# Redesigning a minibinder for a putative N-acetyltransferase

The target is a putative N-acetyltransferase from Burkholderiales.

Target sequence: MPSRLRITPLRPQHLDELAAVLRHPAVYEHIGGNVPSAAEFRLGLERALAGPPAGQRWFQYLVRHADSRTMLGRLEATVVGRVAEVAFLFAPAVWGNGYASEGLAWLHDELRREAGDVDFWATTLPANRRCQALLRRAGYVEVPPAVAPVLQSYDAGDLVFHRAGRPPASGAAT

Starting binder: MTEAERLEARLRAILRLYYHGYRGHEQFRQNMREAMREYRGDLDPIIDALARRFGPSAREELEENRP

The predicted pose of the binder on its target:
Amino acid sequence: MPSRLRITPLRPQHLDELAAVLRHPAVYEHIGGNVPSAAEFRLGLERALAGPPAGQRWFQYLVRHADSRTMLGRLEATVVGRVAEVAFLFAPAVWGNGYASEGLAWLHDELRREAGDVDFWATTLPANRRCQALLRRAGYVEVPPAVAPVLQSYDAGDLVFHRAGRPPASGAAT
Amino acid sequence: MTEAERLEARLRAILRLYYHGYRGHEQFRQNMREAMREYRGDLDPIIDALARRFGPSAREELEENRP
Repeated sequence: MPSRLRITPLRPQHLDELAAVLRHPAVYEHIGGNVPSAAEFRLGLERALAGPPAGQRWFQYLVRHADSRTMLGRLEATVVGRVAEVAFLFAPAVWGNGYASEGLAWLHDELRREAGDVDFWATTLPANRRCQALLRRAGYVEVPPAVAPVLQSYDAGDLVFHRAGRPPASGAAT
Repeated sequence: MTEAERLEARLRAILRLYYHGYRGHEQFRQNMREAMREYRGDLDPIIDALARRFGPSAREELEENRP
């Protein structure tokens, strides 16, 4: 089926429009923070867009509706070795339409093309039930933090979710 | 991992969350102060490593919030 999303690399000229839809109390309620000012939002993402440190690759994407061009949100990933940490934020006005799930599926395919053989990881707060449900529907499994690789976004108290980059082999292999 | 490596990892996550738009400045400062509060070793090598990763504004933020 054709995608409902138009996903492009995030660029500095997008940041004011993105801030307008993502700087919302509902977005920040369960990701462990207060709403940043427009200036703080812009400056932080400008630094992220300037490039990663050595040994990492950073992927930053803008998400619009394919037809209306409405700003929907952002997708991102940080890749270190075989570890791809994914994150996403979508505007509250568009929640409940499946856009985050579609965007995450797109991101998994894009990371296979751009970063190769990686596994997917995400962290989220225990209070963020929406994110947890979305990750489980996308095939992630919660794992104890103690068995996770080093995750650049992990903070104490986070839940950790893992999705294999390739499905496990069936019992019928060879 | 050493205590220094654990603190660097915690601060890296805090900085990343702030600079990627997931935290406001007040929460960010509070998190940094809390992370560094109990550390008794030399913070300078940790701050140097994080500044190389996130740039000079990260150094300023870390220095302003060290105990």

All structures and binding effects described here are computed predictions; none were measured.

## The binder's loop and its surroundings

The first design, G24->R, left the binder's predicted hold on the target looser than that of the starting sequence. G24, in the loop between the binder's first two helices, had only grazed the target's P36 and E40. Arginine might have paired with E40, but no reliable complex was obtained, so there were no new contacts to examine.

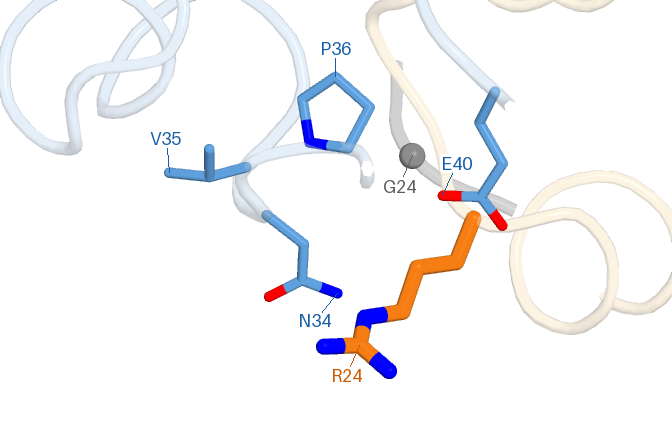
G24->R near the target's N34, V35, P36 and E40, with the old side chain in gray, the new one in orange and target residues in blue. In every panel, a dashed line is a polar contact in that particular model; only those that persist from model to model count as bonds in the text.

Y18->V, in the binder's first helix, was predicted to destabilize the complex. The tyrosine had made only slight contact with the target's E40 and G44, yet the valine design could not be placed with confidence. Valine is shorter and less favorable in a helix, and either property may have mattered. The starting sequence stayed.

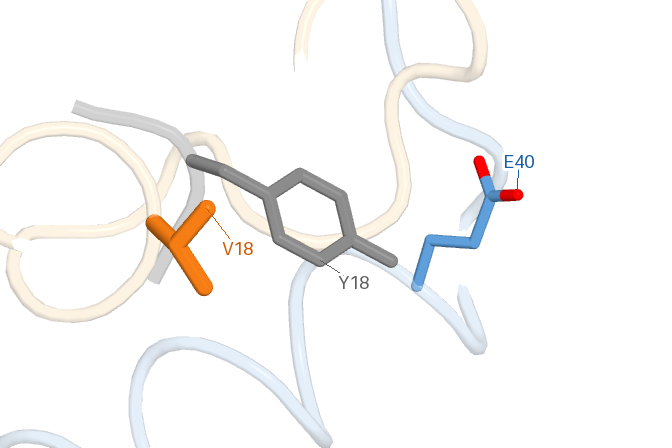
Y18->V beside the target's E40.

With F54->M in the third helix, the binder was expected to bind the target better. Phenylalanine had had no consistent target contact, and methionine merely brushed the target's P53, while the binder's H25 stopped packing against the target's E40. These changes hardly explained the gain; perhaps the flexible side chain let the helix settle more comfortably. This became the best design so far.

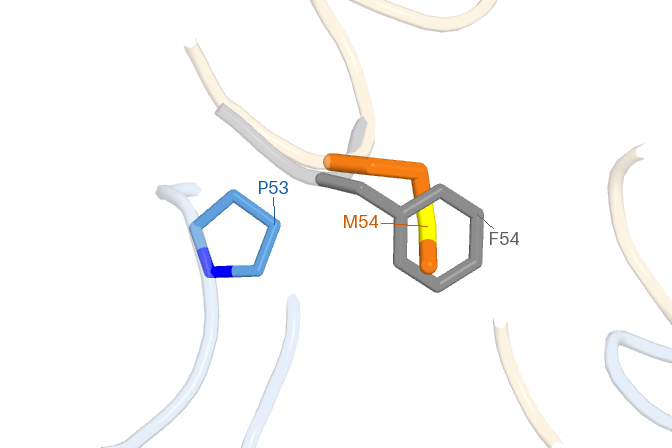
F54->M near the target's P53, with the old binder superimposed on the new pose.

When G24->D was introduced into that design, the predicted affinity fell. Aspartate reached further than glycine, hydrogen bonding to the target's N34 and packing against N34 and P36. The binder's first helix gained contacts with the target's L45, T78 and S153, but the packing of its R10 on D155 and R12 on Q152 disappeared, along with a hydrogen bond that Y18 had by then formed to R47. Glycine was kept.

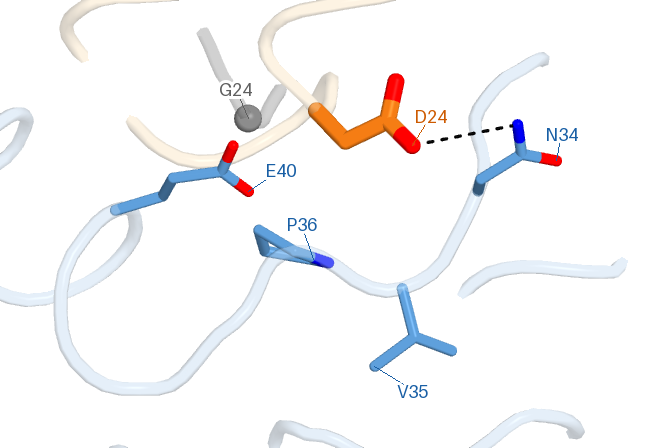
G24->D beside the target's N34, V35, P36 and E40.

For the G24->A design, the modelled interface bound worse than that of the best design so far. The added methyl group packed against the target's N34 and P36, and the first helix picked up contacts with A48, Q152 and S153. However, the binder's R10 again lost its packing on the target's D155, and Y18 let go of R47. Even a very small side chain seemed to shift the binder, and it was not retained.

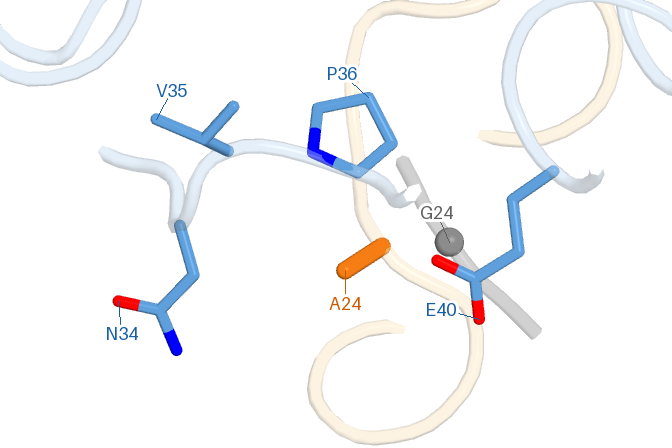
G24->A beside the target's N34, V35, P36 and E40.

## The second helix and the target's G33–N34 loop

Q27->E left the predicted hold on the target far tighter. Glutamine, in the binder's second helix, had hydrogen bonded to the target's N34. Glutamate instead bonded to the backbone of N34 and packed against both G33 and N34, while the backbone of the binder's R23 gained a hydrogen bond to the target's R47. A carboxylate is a strong acceptor for a backbone NH, which probably helped to seat the helix against this loop. This was now the best design so far.

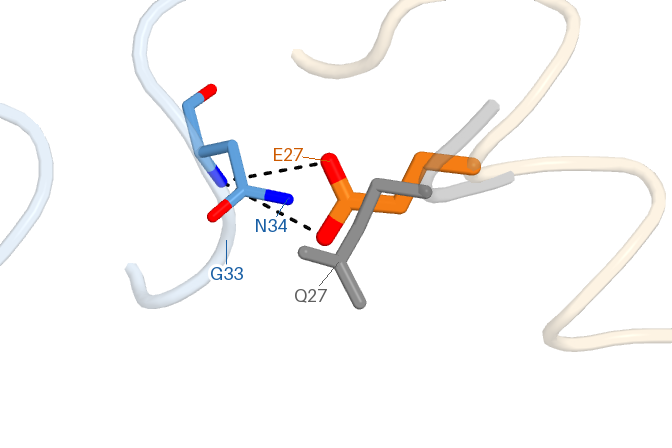
Q27->E against the target's G33 and N34.

## The end of the first helix

The computed outcome of H20->R was a greatly destabilized complex. The binder's histidine had packed against W58 and E76 on the target's strands, with a hydrogen bond to E76 and another from its backbone to R74. Arginine kept the R74 bond, formed a salt bridge with E76 and reached S153, but it no longer packed on W58. The backbones of the binder's Y18 and R23 also lost their bonds to the target's R47. The compact ring apparently offered a fit that a charge pair could not replace, so histidine stayed.

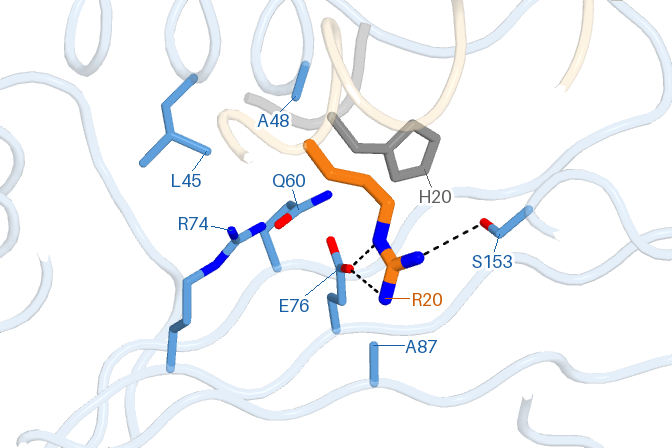
H20->R among the target's L45, A48, Q60, R74, E76, A87 and S153.

With Y19->F in place, the binder was expected to bind better. Both residues packed against the target's R47 and made a main-chain hydrogen bond with A48, so the contacts did not explain the improvement. One possibility was that the tyrosine hydroxyl had been giving up water without finding a partner. The replacement was carried forward.

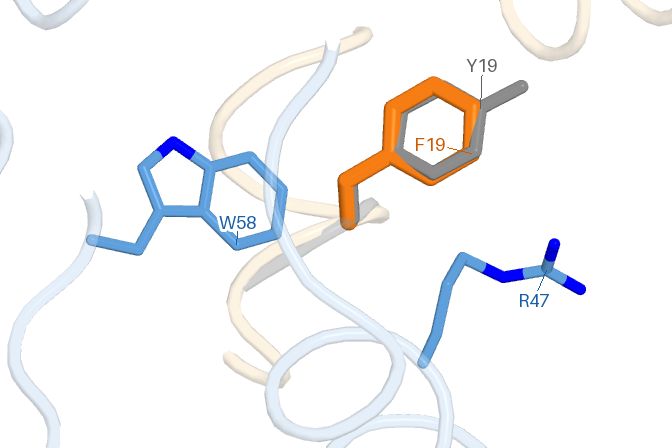
Y19->F near the target's R47 and W58.

## The third helix

When M54->F was introduced, restoring the original residue, the predicted affinity fell sharply. The binder's methionine had by now been lightly touching the target's P53, Q56 and Q152; phenylalanine skimmed only P53 and Q152. So small a difference did not account for the size of the drop, but both directions of the swap favored methionine, which remained.

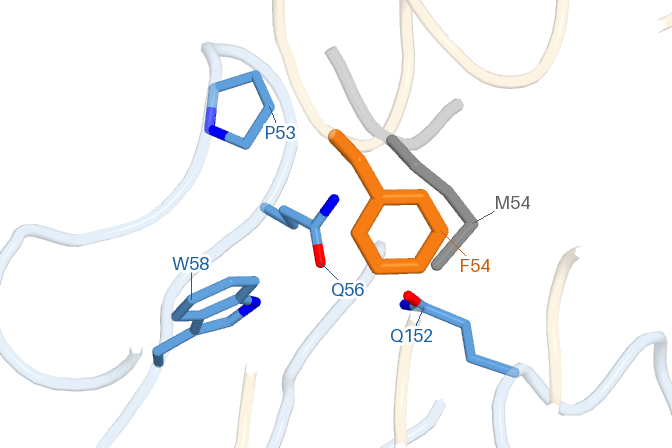
M54->F near the target's P53, Q56, W58 and Q152.

For the R53->E design, the modelled interface bound far worse. The binder's arginine had packed against the target's V150 and hydrogen bonded through its backbone to Q56. Glutamate shortened the side chain and reversed its charge, and the design gave no trustworthy pose, leaving the cause unclear. Arginine was kept.

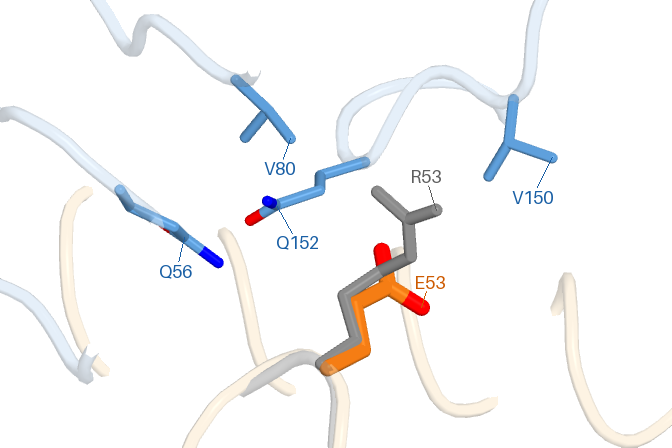
R53->E near the target's Q56, V80, V150 and Q152, with the variant superimposed on the earlier design's pose.

## Around the binder's loop

G24->I left the predicted hold looser than that of the best design so far. Isoleucine packed against the target's P36 and E40, which glycine had only approached, and the binder's E27 gained a hydrogen bond to N34. In exchange, the binder's F19 lost its packing on R47, H20 its backbone bond to R74, and E27 its packing on G33. Positive, negative, small and hydrophobic replacements had now all fared worse, suggesting that the loop needed the backbone freedom or minimal size of the glycine it kept.

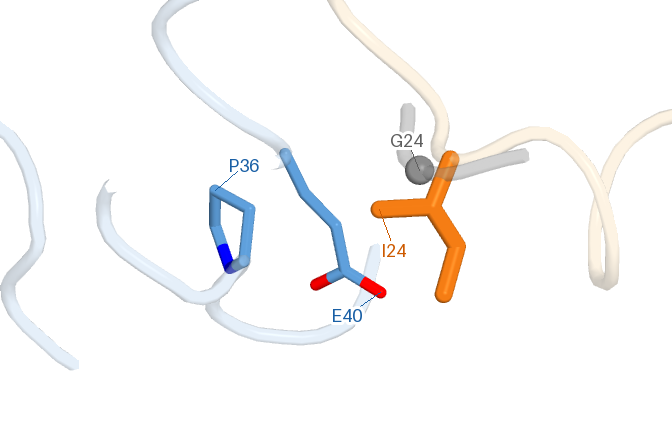
G24->I against the target's P36 and E40.

E27->S was predicted to destabilize the complex severely. The binder's glutamate had lain against the target's G33 and N34 and bonded to the N34 backbone. With serine, no dependable binding pose emerged. Serine was probably too short to make the same contacts, and it lacked the carboxylate, so glutamate stayed.

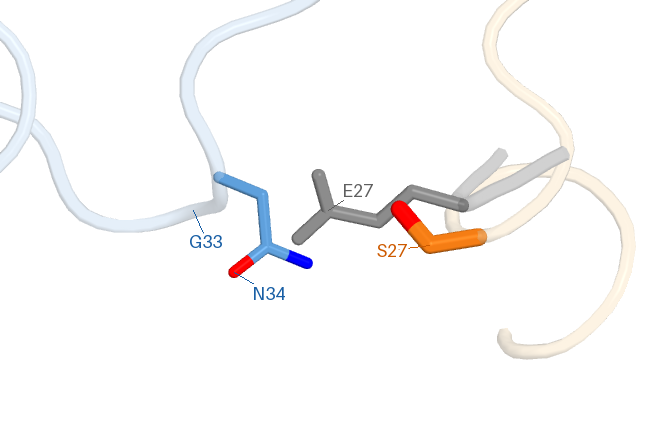
E27->S near the target's G33 and N34, with the variant superimposed on the earlier design's pose.

With Y18->V, tried this time on the best design so far, the binder was expected to bind far worse. The tyrosine had come to pack against the target's R47 and hydrogen bond to it, and the valine design again could not be positioned reliably. An aromatic ring offers a broad surface to an arginine side chain, which valine presumably could not supply. Tyrosine remained.

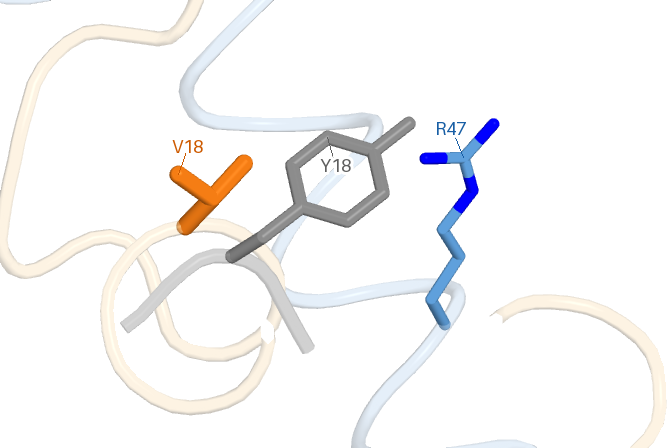
Y18->V beside the target's R47.

## The target's V150–D155 loop and R47

When R16->F was introduced in the binder's first helix, the predicted affinity rose. Arginine had formed a salt bridge with the target's E76 and packed against Q152 and S153. Phenylalanine gave up the salt bridge but kept the packing, and the binder's R53 gained contact with Q152. A rigid ring may have filled this space without the cost of stripping water from a charged group. This became the best design so far.

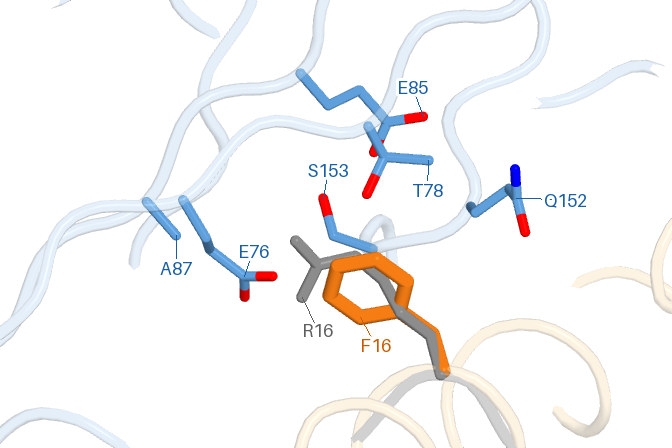
R16->F among the target's E76, T78, E85, A87, Q152 and S153.

For the R10->K design, the modelled interface bound about as well as before. Lysine, earlier in the binder's first helix, reproduced both the packing and the salt bridge that arginine had made with the target's D155. Either long, positive side chain seemed adequate, and with nothing gained, arginine stayed.

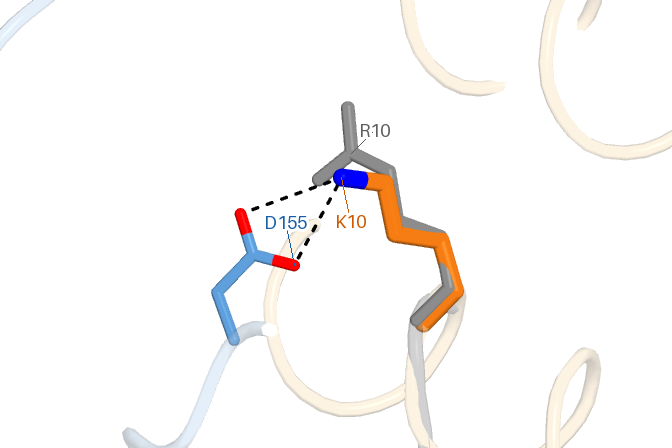
R10->K beside the target's D155.

Y18->H left the predicted hold far looser. Tyrosine had packed on the target's R47 and bonded to it through the backbone; histidine made a hydrogen bond to R47 but lost the packing. The binder's E61 gained a salt bridge with R47, while its R23 lost the backbone bond to that residue and its R53 no longer packed on Q152. Together with the valine designs, this suggested a need for a large ring, and tyrosine was kept.

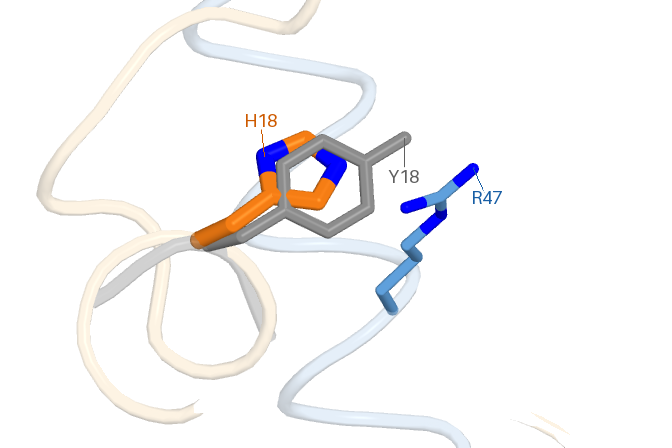
Y18->H beside the target's R47.

R53->E, now in the presence of the binder's F16, was predicted to leave the complex essentially unchanged. Glutamate preserved the backbone hydrogen bond to the target's Q56 but lost arginine's packing on V150 and Q152. The same replacement had been very costly before R16->F, and the contacts did not explain the difference. The need for arginine appeared to depend on the rest of the binder. The replacement was not adopted.

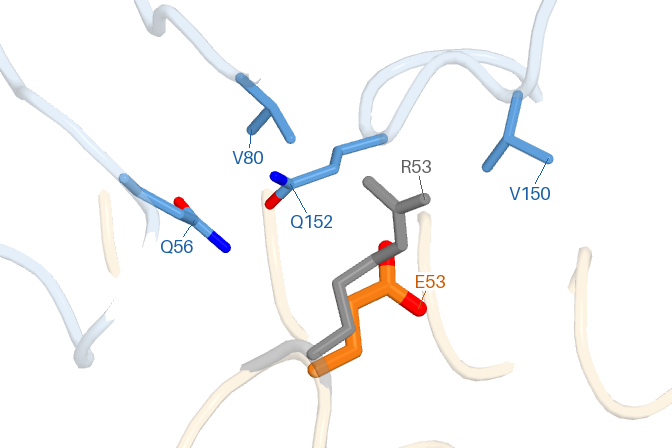
R53->E near the target's Q56, V80, V150 and Q152.

## The interface as a whole

The best design overall carried R16->F/Y19->F/Q27->E/F54->M. It was predicted to bind far better than the starting sequence, with a confidently modelled interface.

Final binder: MTEAERLEARLRAILFLYFHGYRGHEEFRQNMREAMREYRGDLDPIIDALARRMGPSAREELEENRP

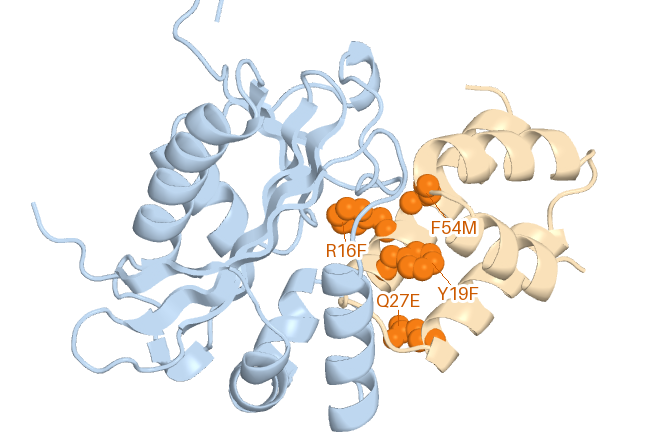
The final complex, with the target in pale blue, the binder in pale orange and the side chains that differ from the start as orange spheres.

Against this target, the predictions favored a row of rings on the binder's first helix: F16 against the target's Q152 and S153, Y18 and F19 against R47, and H20 against W58 and E76. Further along, they favored glycine at binder position 24, glutamate at 27 to meet the backbone of the target's N34, and methionine over phenylalanine at 54. Position 10 accepted either arginine or lysine opposite the target's D155. The binder's Y22, against the target's I31, E76 and L89, and R23, bonded to the I31–G32 backbone, also carried the modelled interface, although neither was varied.

The predictions argued against adding a side chain at binder position 24, shrinking those at 18 or 27, and trading the ring at 20 for arginine. Glutamate at 53 was neutral at best. Above all, they favored close-fitting rings over salt bridges near the target's E76, and they gave little reward for a new contact that came with the loss of established ones.